# Antibody Fv variants against a Yersinia lysozyme inhibitor

The target was the membrane-bound lysozyme inhibitor of C-type lysozyme from Yersinia enterocolitica serotype O:8 / biotype 1B.

Target sequence: CSLVQPKNETLHYQCGGTKLTVMQDNKQDKVSLVLDGKQLTLPQVRAASGAKYSDNHYTFWSKGNTAFVERDEKVIINDCRLLTTPNDSILQGEDR

Starting Fv, numbered sequentially along each chain: VH: QVQLVQSGAEVKKPGASVKVSCKGSGYGFKDSEMHWVRQAPGQRLEWIGEIMVKYGFTYYNQKFKGRVTLTVDISASTAYMELSSLRSEDTAVYYCARFWFGETTNSDYVVWGQGTLVTVSS VL: DVVMTQSPLSLPVTPGEPASISCRSSQSVRRSGTNDALNWYLQKPGQSPQLLIYGGSNRASGVPDRFSGSGSGTDFTLKISRVEAEDVGVYYCMQFLLYPKTFGQGTKVEIK

The predicted pose of the binder on its target:
Amino acid sequence: CSLVQPKNETLHYQCGGTKLTVMQDNKQDKVSLVLDGKQLTLPQVRAASGAKYSDNHYTFWSKGNTAFVERDEKVIINDCRLLTTPNDSILQGEDR
Amino acid sequence: QVQLVQSGAEVKKPGASVKVSCKGSGYGFKDSEMHWVRQAPGQRLEWIGEIMVKYGFTYYNQKFKGRVTLTVDISASTAYMELSSLRSEDTAVYYCARFWFGETTNSDYVVWGQGTLVTVSS
Amino acid sequence: DVVMTQSPLSLPVTPGEPASISCRSSQSVRRSGTNDALNWYLQKPGQSPQLLIYGGSNRASGVPDRFSGSGSGTDFTLKISRVEAEDVGVYYCMQFLLYPKTFGQGTKVEIK
Repeated sequence: CSLVQPKNETLHYQCGGTKLTVMQDNKQDKVSLVLDGKQLTLPQVRAASGAKYSDNHYTFWSKGNTAFVERDEKVIINDCRLLTTPNDSILQGEDR
Repeated sequence: QVQLVQSGAEVKKPGASVKVSCKGSGYGFKDSEMHWVRQAPGQRLEWIGEIMVKYGFTYYNQKFKGRVTLTVDISASTAYMELSSLRSEDTAVYYCARFWFGETTNSDYVVWGQGTLVTVSS
Repeated sequence: DVVMTQSPLSLPVTPGEPASISCRSSQSVRRSGTNDALNWYLQKPGQSPQLLIYGGSNRASGVPDRFSGSGSGTDFTLKISRVEAEDVGVYYCMQFLLYPKTFGQGTKVEIK
């Protein structure tokens, strides 16, 4: 049985006072986002749980309806919660 | 070889707390997640929570929110689960399970501890 | 919570015969990538669980090739091509994509 994968999805997160938009490419197992004024494309890598995308510089790691971003071994964006729409309520999520 | 060794069985009264330890060896402790799972007699496995060791980030099953605390001591390669306000229905075998996200290919993806029986009785 | 439903719950088998265990999730456990967030464990009598299959279809280290996993999204199957006496125990599927992480009810495999 072949897997049916969703096509590109745009995910909107609220990360404290900041919003983060993540384009999910499920065909190529990558995410794209803008950080530090740059367009980043991060391939999926192996993770203990959740979905982790990383080059050797940036990491985007989603765990349920939460996520965080790491740059050079340092968490730079934290406490991201997935929104139901860009400006609406956070999805019922996990505590950290 | 990867091993998780848990602390010994505990007998507790309702209202007390218990702290179960899980010492990991044979792998990069910091590179893993430690998950805690329990199994009451005759019941399915039930996920309690997890801690991402490197970051100290915790994720809890809402069923246990307010009663469970997950911590790590990286220098001792040991994870801890503390469950407070114990009730008789908390009687179960408590397992730690290490989920791997490190770089090595010679470790199993998920390794379980031997389990710790916690009995809560009057 | 994502409900994981296993079928059958009890599976008496004759040694040497195949066995098949179904696991269905109430929500997709598919993530961006080649592997679903689904593991299979065996808990032999008196033992802690041990990993058999990860990512829906990948055998863990040391697991005999008579064990195989298949399926995707919401519908997963564990097969044992020829059951041996050492295979008795309770088999659990687990999803680890959505919170809380959840297990199936277990399928007790025993020799008849």

Every structure and outcome here was predicted by computer, and none was measured experimentally.

## 1. Heavy-chain F99→W/F101→V, light-chain R31→V/Y99→L

Heavy-chain F99 lay against target A48, and F101 against target A47 and W61. Light-chain Y99 touched target K63, G64 and E94, while light-chain R31 had no stable partner. The design came out behind its parent, the starting Fv, in the prediction. Light-chain V31 reached target Q44, A51 and Y53, but the Fv shifted and heavy-chain E33 lost its hydrogen bond to target S49, possibly outweighing that gain.

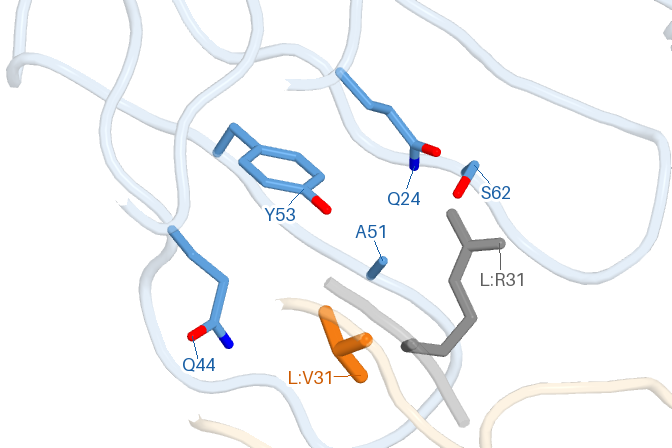
Light-chain R31→V (old side chain gray, new orange) with target Q44, A51 and Y53 (blue). Throughout, dashed lines are the polar contacts of just the one model drawn; the description keeps to bonds found in a majority of the models.

## 2. Light-chain S32→Y/Y99→S

Light-chain S32 hydrogen-bonded to target Y53, and light-chain Y99 covered target K63, G64 and E94. The pair was predicted to be probably deleterious. The new tyrosine spread over target D29 and Q44–R46. The new serine bonded to target E94 but left K63 and G64, perhaps costing useful packing.

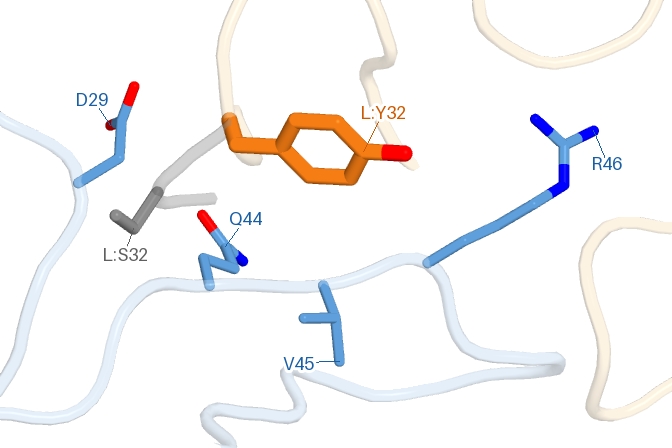
Light-chain S32→Y with target D29 and Q44–R46, the parent overlaid on the new pose.

## 3. Heavy-chain E33→V/H35→T/M52→A, light-chain S32→R

Heavy-chain E33 bonded to target S49 and K63, H35 grazed target S49, and M52 rested on target W61, K63 and F68. Light-chain S32 bonded to target Y53. Predicted binding weakened sharply. The Fv could not be placed reliably, so the loss of a salt bridge and hydrophobic bulk was only a plausible cause.

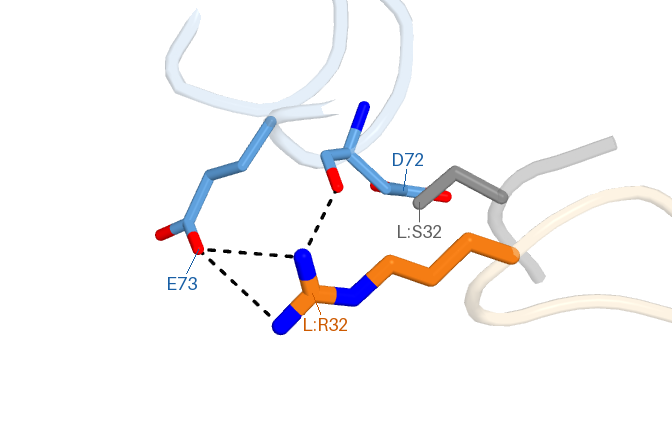
Light-chain S32→R with target D72 and E73, the parent overlaid on the new pose.

## 4. Heavy-chain F57→Y, light-chain R30→Q

Heavy-chain F57 contacted target F68, N78 and R96; light-chain R30 brushed target L3. The swaps were predicted to impair binding. The tyrosine lost target N78 and the glutamine found no lasting partner, small changes that hardly explained the result.

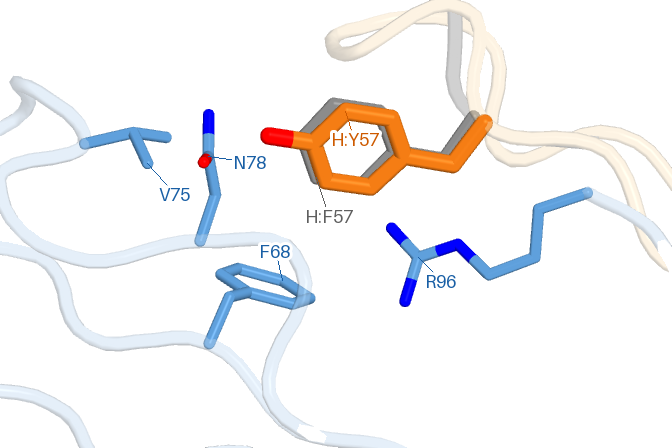
Heavy-chain F57→Y with target F68, N78 and R96.

## 5. Heavy-chain Y59→N, light-chain S32→F/Y99→E

Both tyrosines leaned on target K63, and light-chain S32 bonded to target Y53. This design fell behind in the prediction. The phenylalanine covered target D29 and Q44–R46, but both tyrosine replacements scarcely reached target K63. That suggested the lysine needed packing along its hydrocarbon stem more than another acid nearby.

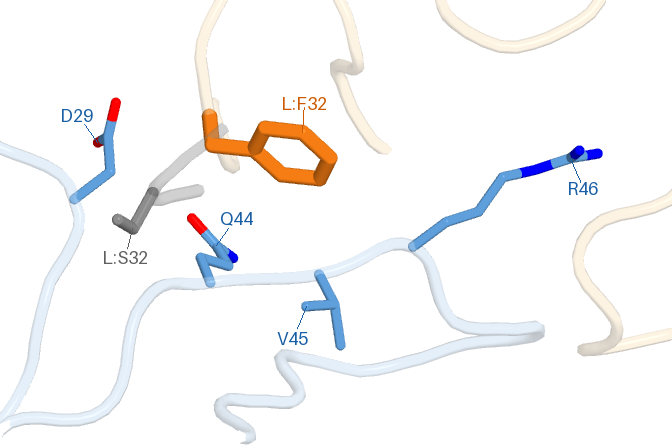
Light-chain S32→F with target D29 and Q44–R46, the parent overlaid on the new pose.

## 6. Heavy-chain E33→W/Y55→T/F101→W, light-chain K101→H

Heavy-chain E33 paired with target K63, Y55 bonded to target E70, and F101 touched target A47 and W61. Light-chain K101 bonded to target S49. The set was predicted to be strongly deleterious. The Fv moved and all three polar links disappeared, a loss that tryptophan packing along target R46–S49 apparently could not repay.

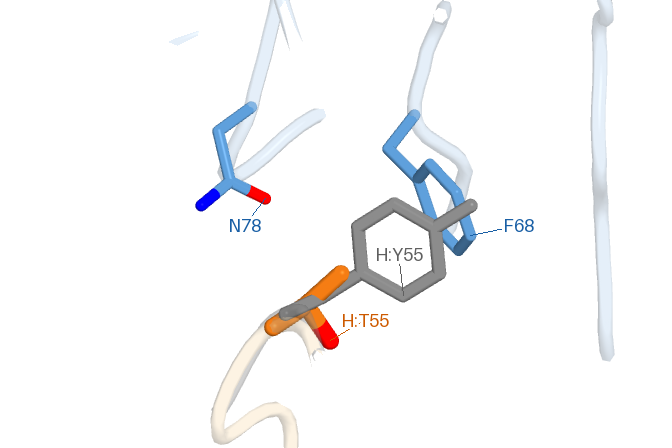
Heavy-chain Y55→T with target F68 and N78, the parent overlaid on the new pose.

## 7. Heavy-chain D31→Y/F101→V/Y109→I, light-chain T34→D

Heavy-chain Y109 hydrogen-bonded to the target backbone at A47 and A48, and heavy-chain F101 touched target A47 and W61. The other two made little contact. Binding was predicted to weaken. The valine stayed against the target loop, but isoleucine lacked the hydroxyl for those bonds, one possible cause. Light-chain Y99 also left target K63 and G64.

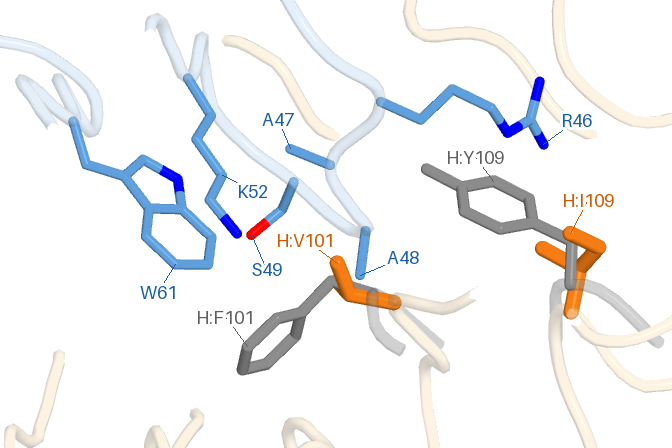
Heavy-chain F101→V/Y109→I with target R46–S49 and W61.

## 8. Heavy-chain F101→V, light-chain K101→Y

Heavy-chain F101 sat on target A47 and W61. Light-chain K101 bonded to target S49, near the similarly charged target K63. The design came out slightly ahead in the prediction and became the parent. The valine fitted along target R46–A48, while the tyrosine both bonded to and packed against target S49. A closer fit around this loop may have helped, though neither swap was tested alone.

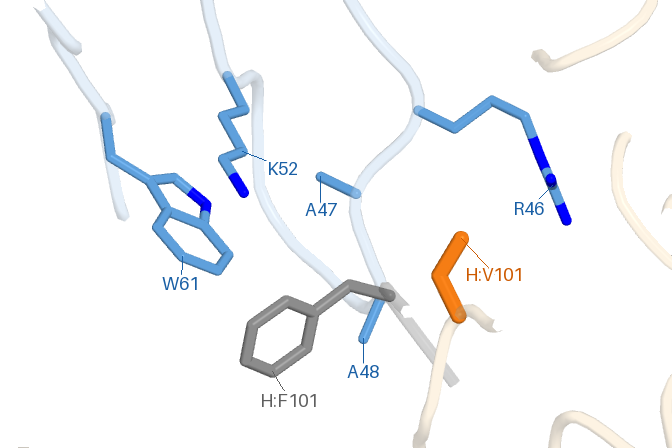
Heavy-chain F101→V with target R46–A48 and W61.

## 9. Light-chain G33→R/L98→N/Y99→L

In the new parent, light-chain G33 grazed target D29, L98 grazed target G64, and Y99 lay on target K63 and G64. The swaps were predicted to strengthen binding and were carried forward. The arginine's backbone bonded to target D29, the leucine kept contact with target K63, and heavy-chain E50 gained contacts with target S49 and K63. The added hydrogen bonds plausibly contributed.

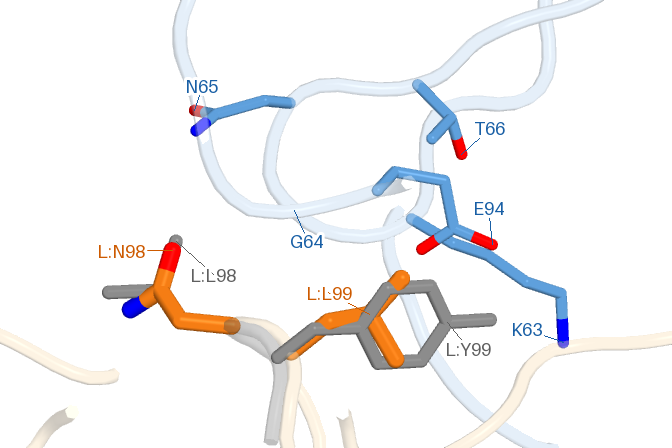
Light-chain L98→N/Y99→L with target K63, G64 and E94.

## 10. Heavy-chain F57→I/D108→L, light-chain N35→T

Heavy-chain F57 spanned target F68, V75 and N78; the other two lacked stable partners. The predicted effect was neutral, and the parent stayed. The isoleucine retained only target F68 while the leucine picked up target A48, so gains and losses may have cancelled.

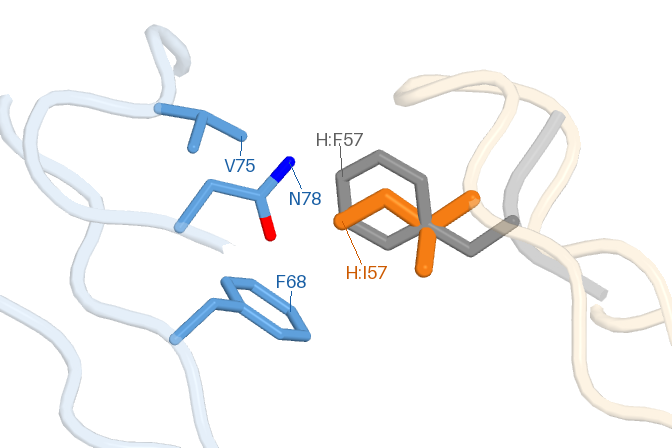
Heavy-chain F57→I with target F68, V75 and N78.

## 11. Heavy-chain H35→N/Y55→R/Y109→W, light-chain R31→P

Heavy-chain H35 brushed target S49, Y55 covered target F68, E70 and V75, and Y109 bonded to target A48. Light-chain R31 bonded to target Q44, A47 and G50. The design finished far behind in the prediction. The new arginine paired with target E70, but the proline and tryptophan made none of their predecessors' bonds. The Fv shifted and heavy-chain E33 lost target A48, S49 and K63, probably a costly disruption.

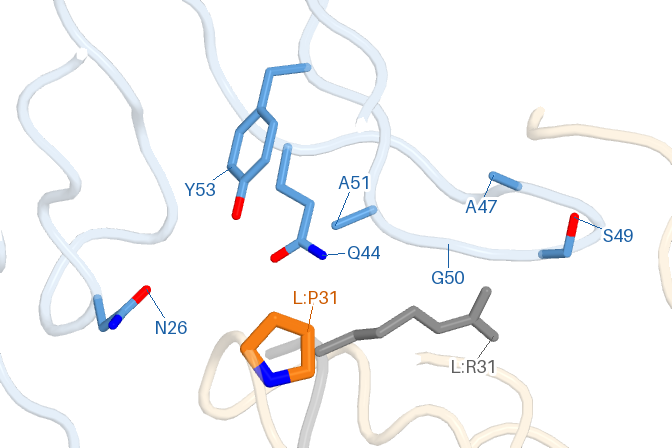
Light-chain R31→P with target Q44, A47, G50 and A51.

## 12. Heavy-chain D108→L, light-chain R31→V/N58→D/F96→H

Heavy-chain D108 and light-chain N58 had no lasting contacts. Light-chain R31 bonded to target Q44, A47 and G50, and light-chain F96 met target S49 and G50. Predicted binding improved slightly, making this the parent. The aspartate formed a salt bridge with target R46, the leucine covered target A48, and the valine touched target Q44 and A51. Histidine preserved the old ring's contacts. The new charge pair and packing may have outweighed the arginine's lost bonds.

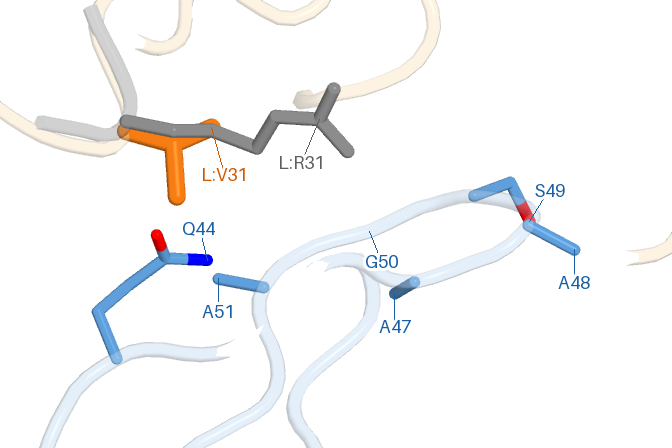
Light-chain R31→V with target Q44 and A47–A51.

## 13. Heavy-chain K54→R/F57→I, light-chain Y101→K

Heavy-chain K54 bridged target E70 and E73, and heavy-chain F57 covered target F68, V75, N78 and R96. Light-chain Y101 bonded to target S49. The design came out level in the prediction and was not kept. The replacements still reached target E73, F68 and S49, respectively, which seemingly sufficed even with a positive charge back near target K63.

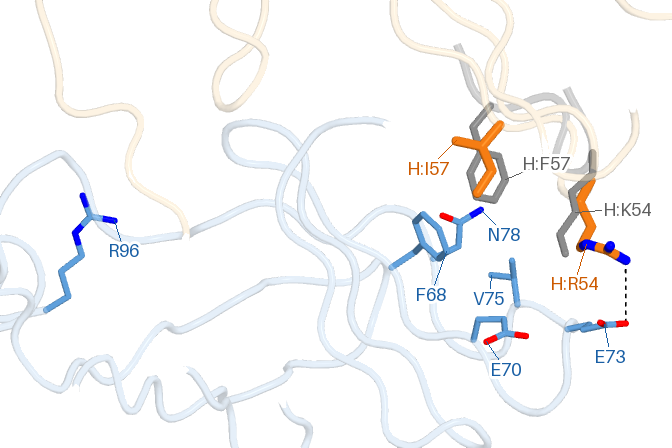
Heavy-chain K54→R/F57→I with target F68, E70 and E73.

## 14. Heavy-chain F57→I/G102→D/T104→E, light-chain N35→T

Heavy-chain F57 occupied the patch around target F68, while heavy-chain G102 and T104 had no stable partners. Light-chain N35 bonded to target R46. Predicted binding was essentially unchanged, so the parent remained. The isoleucine held target F68 and neither acid engaged the target. The threonine lost the bond to target R46, which appeared dispensable.

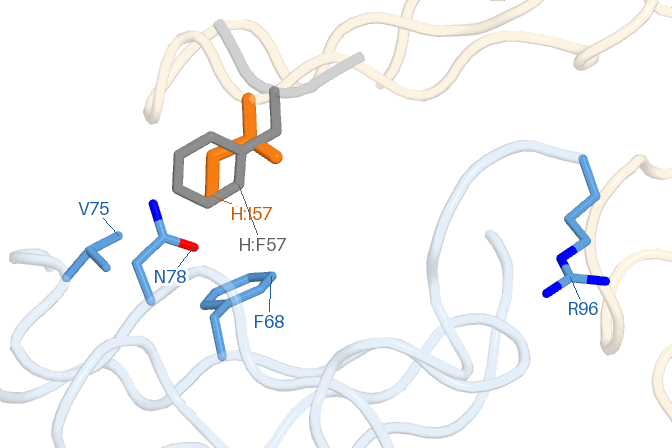
Heavy-chain F57→I with target F68, V75, N78 and R96.

## 15. Heavy-chain D31→Y/F57→I, light-chain T34→D/H96→P

Of these four, only heavy-chain F57, around target F68, and light-chain H96, at target S49 and G50, made consistent contacts. The swaps were predicted to be neutral and were dropped. The tyrosine and aspartate added little, and the isoleucine again held target F68. Proline kept both histidine contacts, presumably because the bond to target G50 ran between backbones.

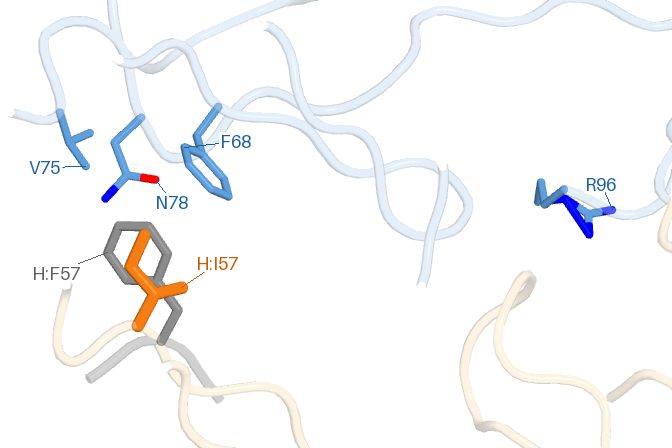
Heavy-chain F57→I beside target F68, V75, N78 and R96.

## 16. Heavy-chain K54→R/F57→I, light-chain H96→P/Y101→K

Heavy-chain K54 paired with target E70 and E73, heavy-chain F57 covered the target F68 patch, and both light-chain residues touched target S49. The prediction showed a near tie, leaving the parent in place. Contacts with target E73, F68, R96, S49 and G50 survived, which likely explained the tolerance.

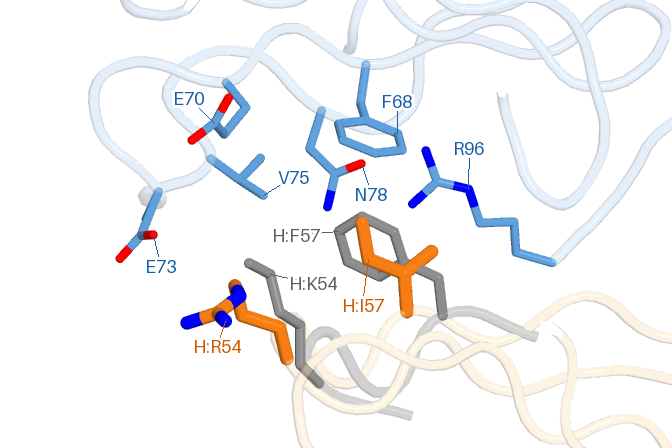
Heavy-chain K54→R/F57→I with target F68, E70, E73 and R96.

## 17. Heavy-chain Y59→E/F99→M, light-chain R33→Q/Y101→T

Heavy-chain Y59 touched target K63 and R96, and heavy-chain F99 touched target A48. Light-chain R33 formed a salt bridge with target D29, and light-chain Y101 bonded to target S49. The set was predicted to impair binding slightly. The glutamate gained a bond to target T66, but the D29 bridge, the S49 bond and most of position 99's packing disappeared, probably a small net cost.

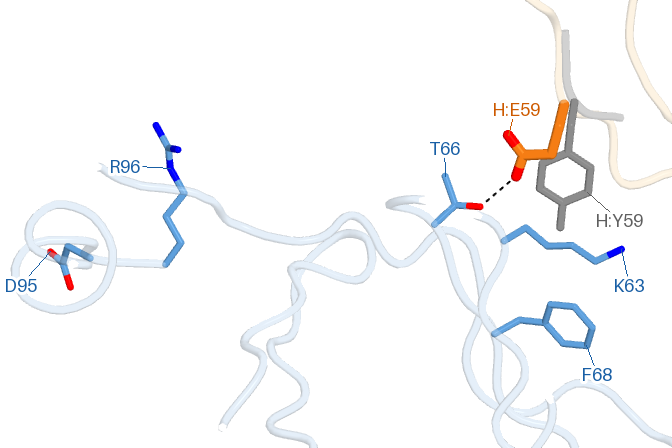
Heavy-chain Y59→E with target K63, T66 and R96.

## Final design and what the predictions favored

Design 12 was the best overall, far ahead of the start in the prediction. It carried heavy-chain F101→V/D108→L and light-chain R31→V/G33→R/N58→D/F96→H/L98→N/Y99→L/K101→Y, and its interface was modelled with confidence.

Final sequence: VH: QVQLVQSGAEVKKPGASVKVSCKGSGYGFKDSEMHWVRQAPGQRLEWIGEIMVKYGFTYYNQKFKGRVTLTVDISASTAYMELSSLRSEDTAVYYCARFWVGETTNSLYVVWGQGTLVTVSS VL: DVVMTQSPLSLPVTPGEPASISCRSSQSVRVSRTNDALNWYLQKPGQSPQLLIYGGSDRASGVPDRFSGSGSGTDFTLKISRVEAEDVGVYYCMQHLNLPYTFGQGTKVEIK

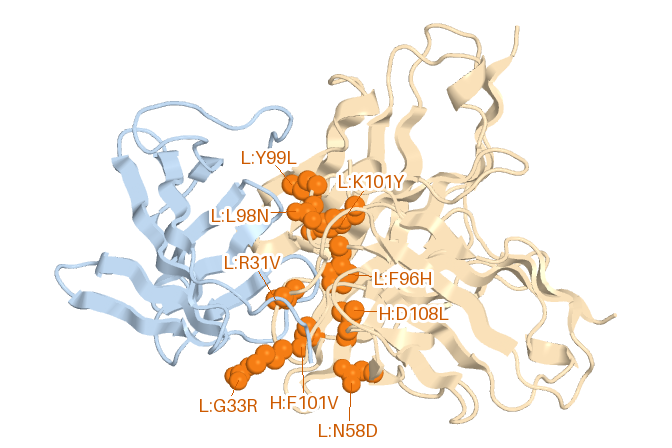
The final complex, with the target pale blue, the Fv pale orange and the changed side chains as orange spheres.

The predictions favored acids at heavy-chain 33 and 50 to hold target S49 and K63, with heavy-chain M52 and Y59 and light-chain L99 packed around that lysine. Heavy-chain Y55 and a base at 54 suited target E70 and E73. Nonpolar side chains at heavy-chain 99, 101 and 108 covered the target R46–A48 loop. On the light chain, R33 and D58 complemented target D29 and R46, and a hydrogen-bond donor at 101 served target S49.

Heavy-chain 57 tolerated phenylalanine or isoleucine, and light-chain 96 histidine or proline. The predictions argued against removing or displacing heavy-chain E33 and against stripping the packing around target K63. Because swaps always came in groups, these preferences for single positions remained inferences.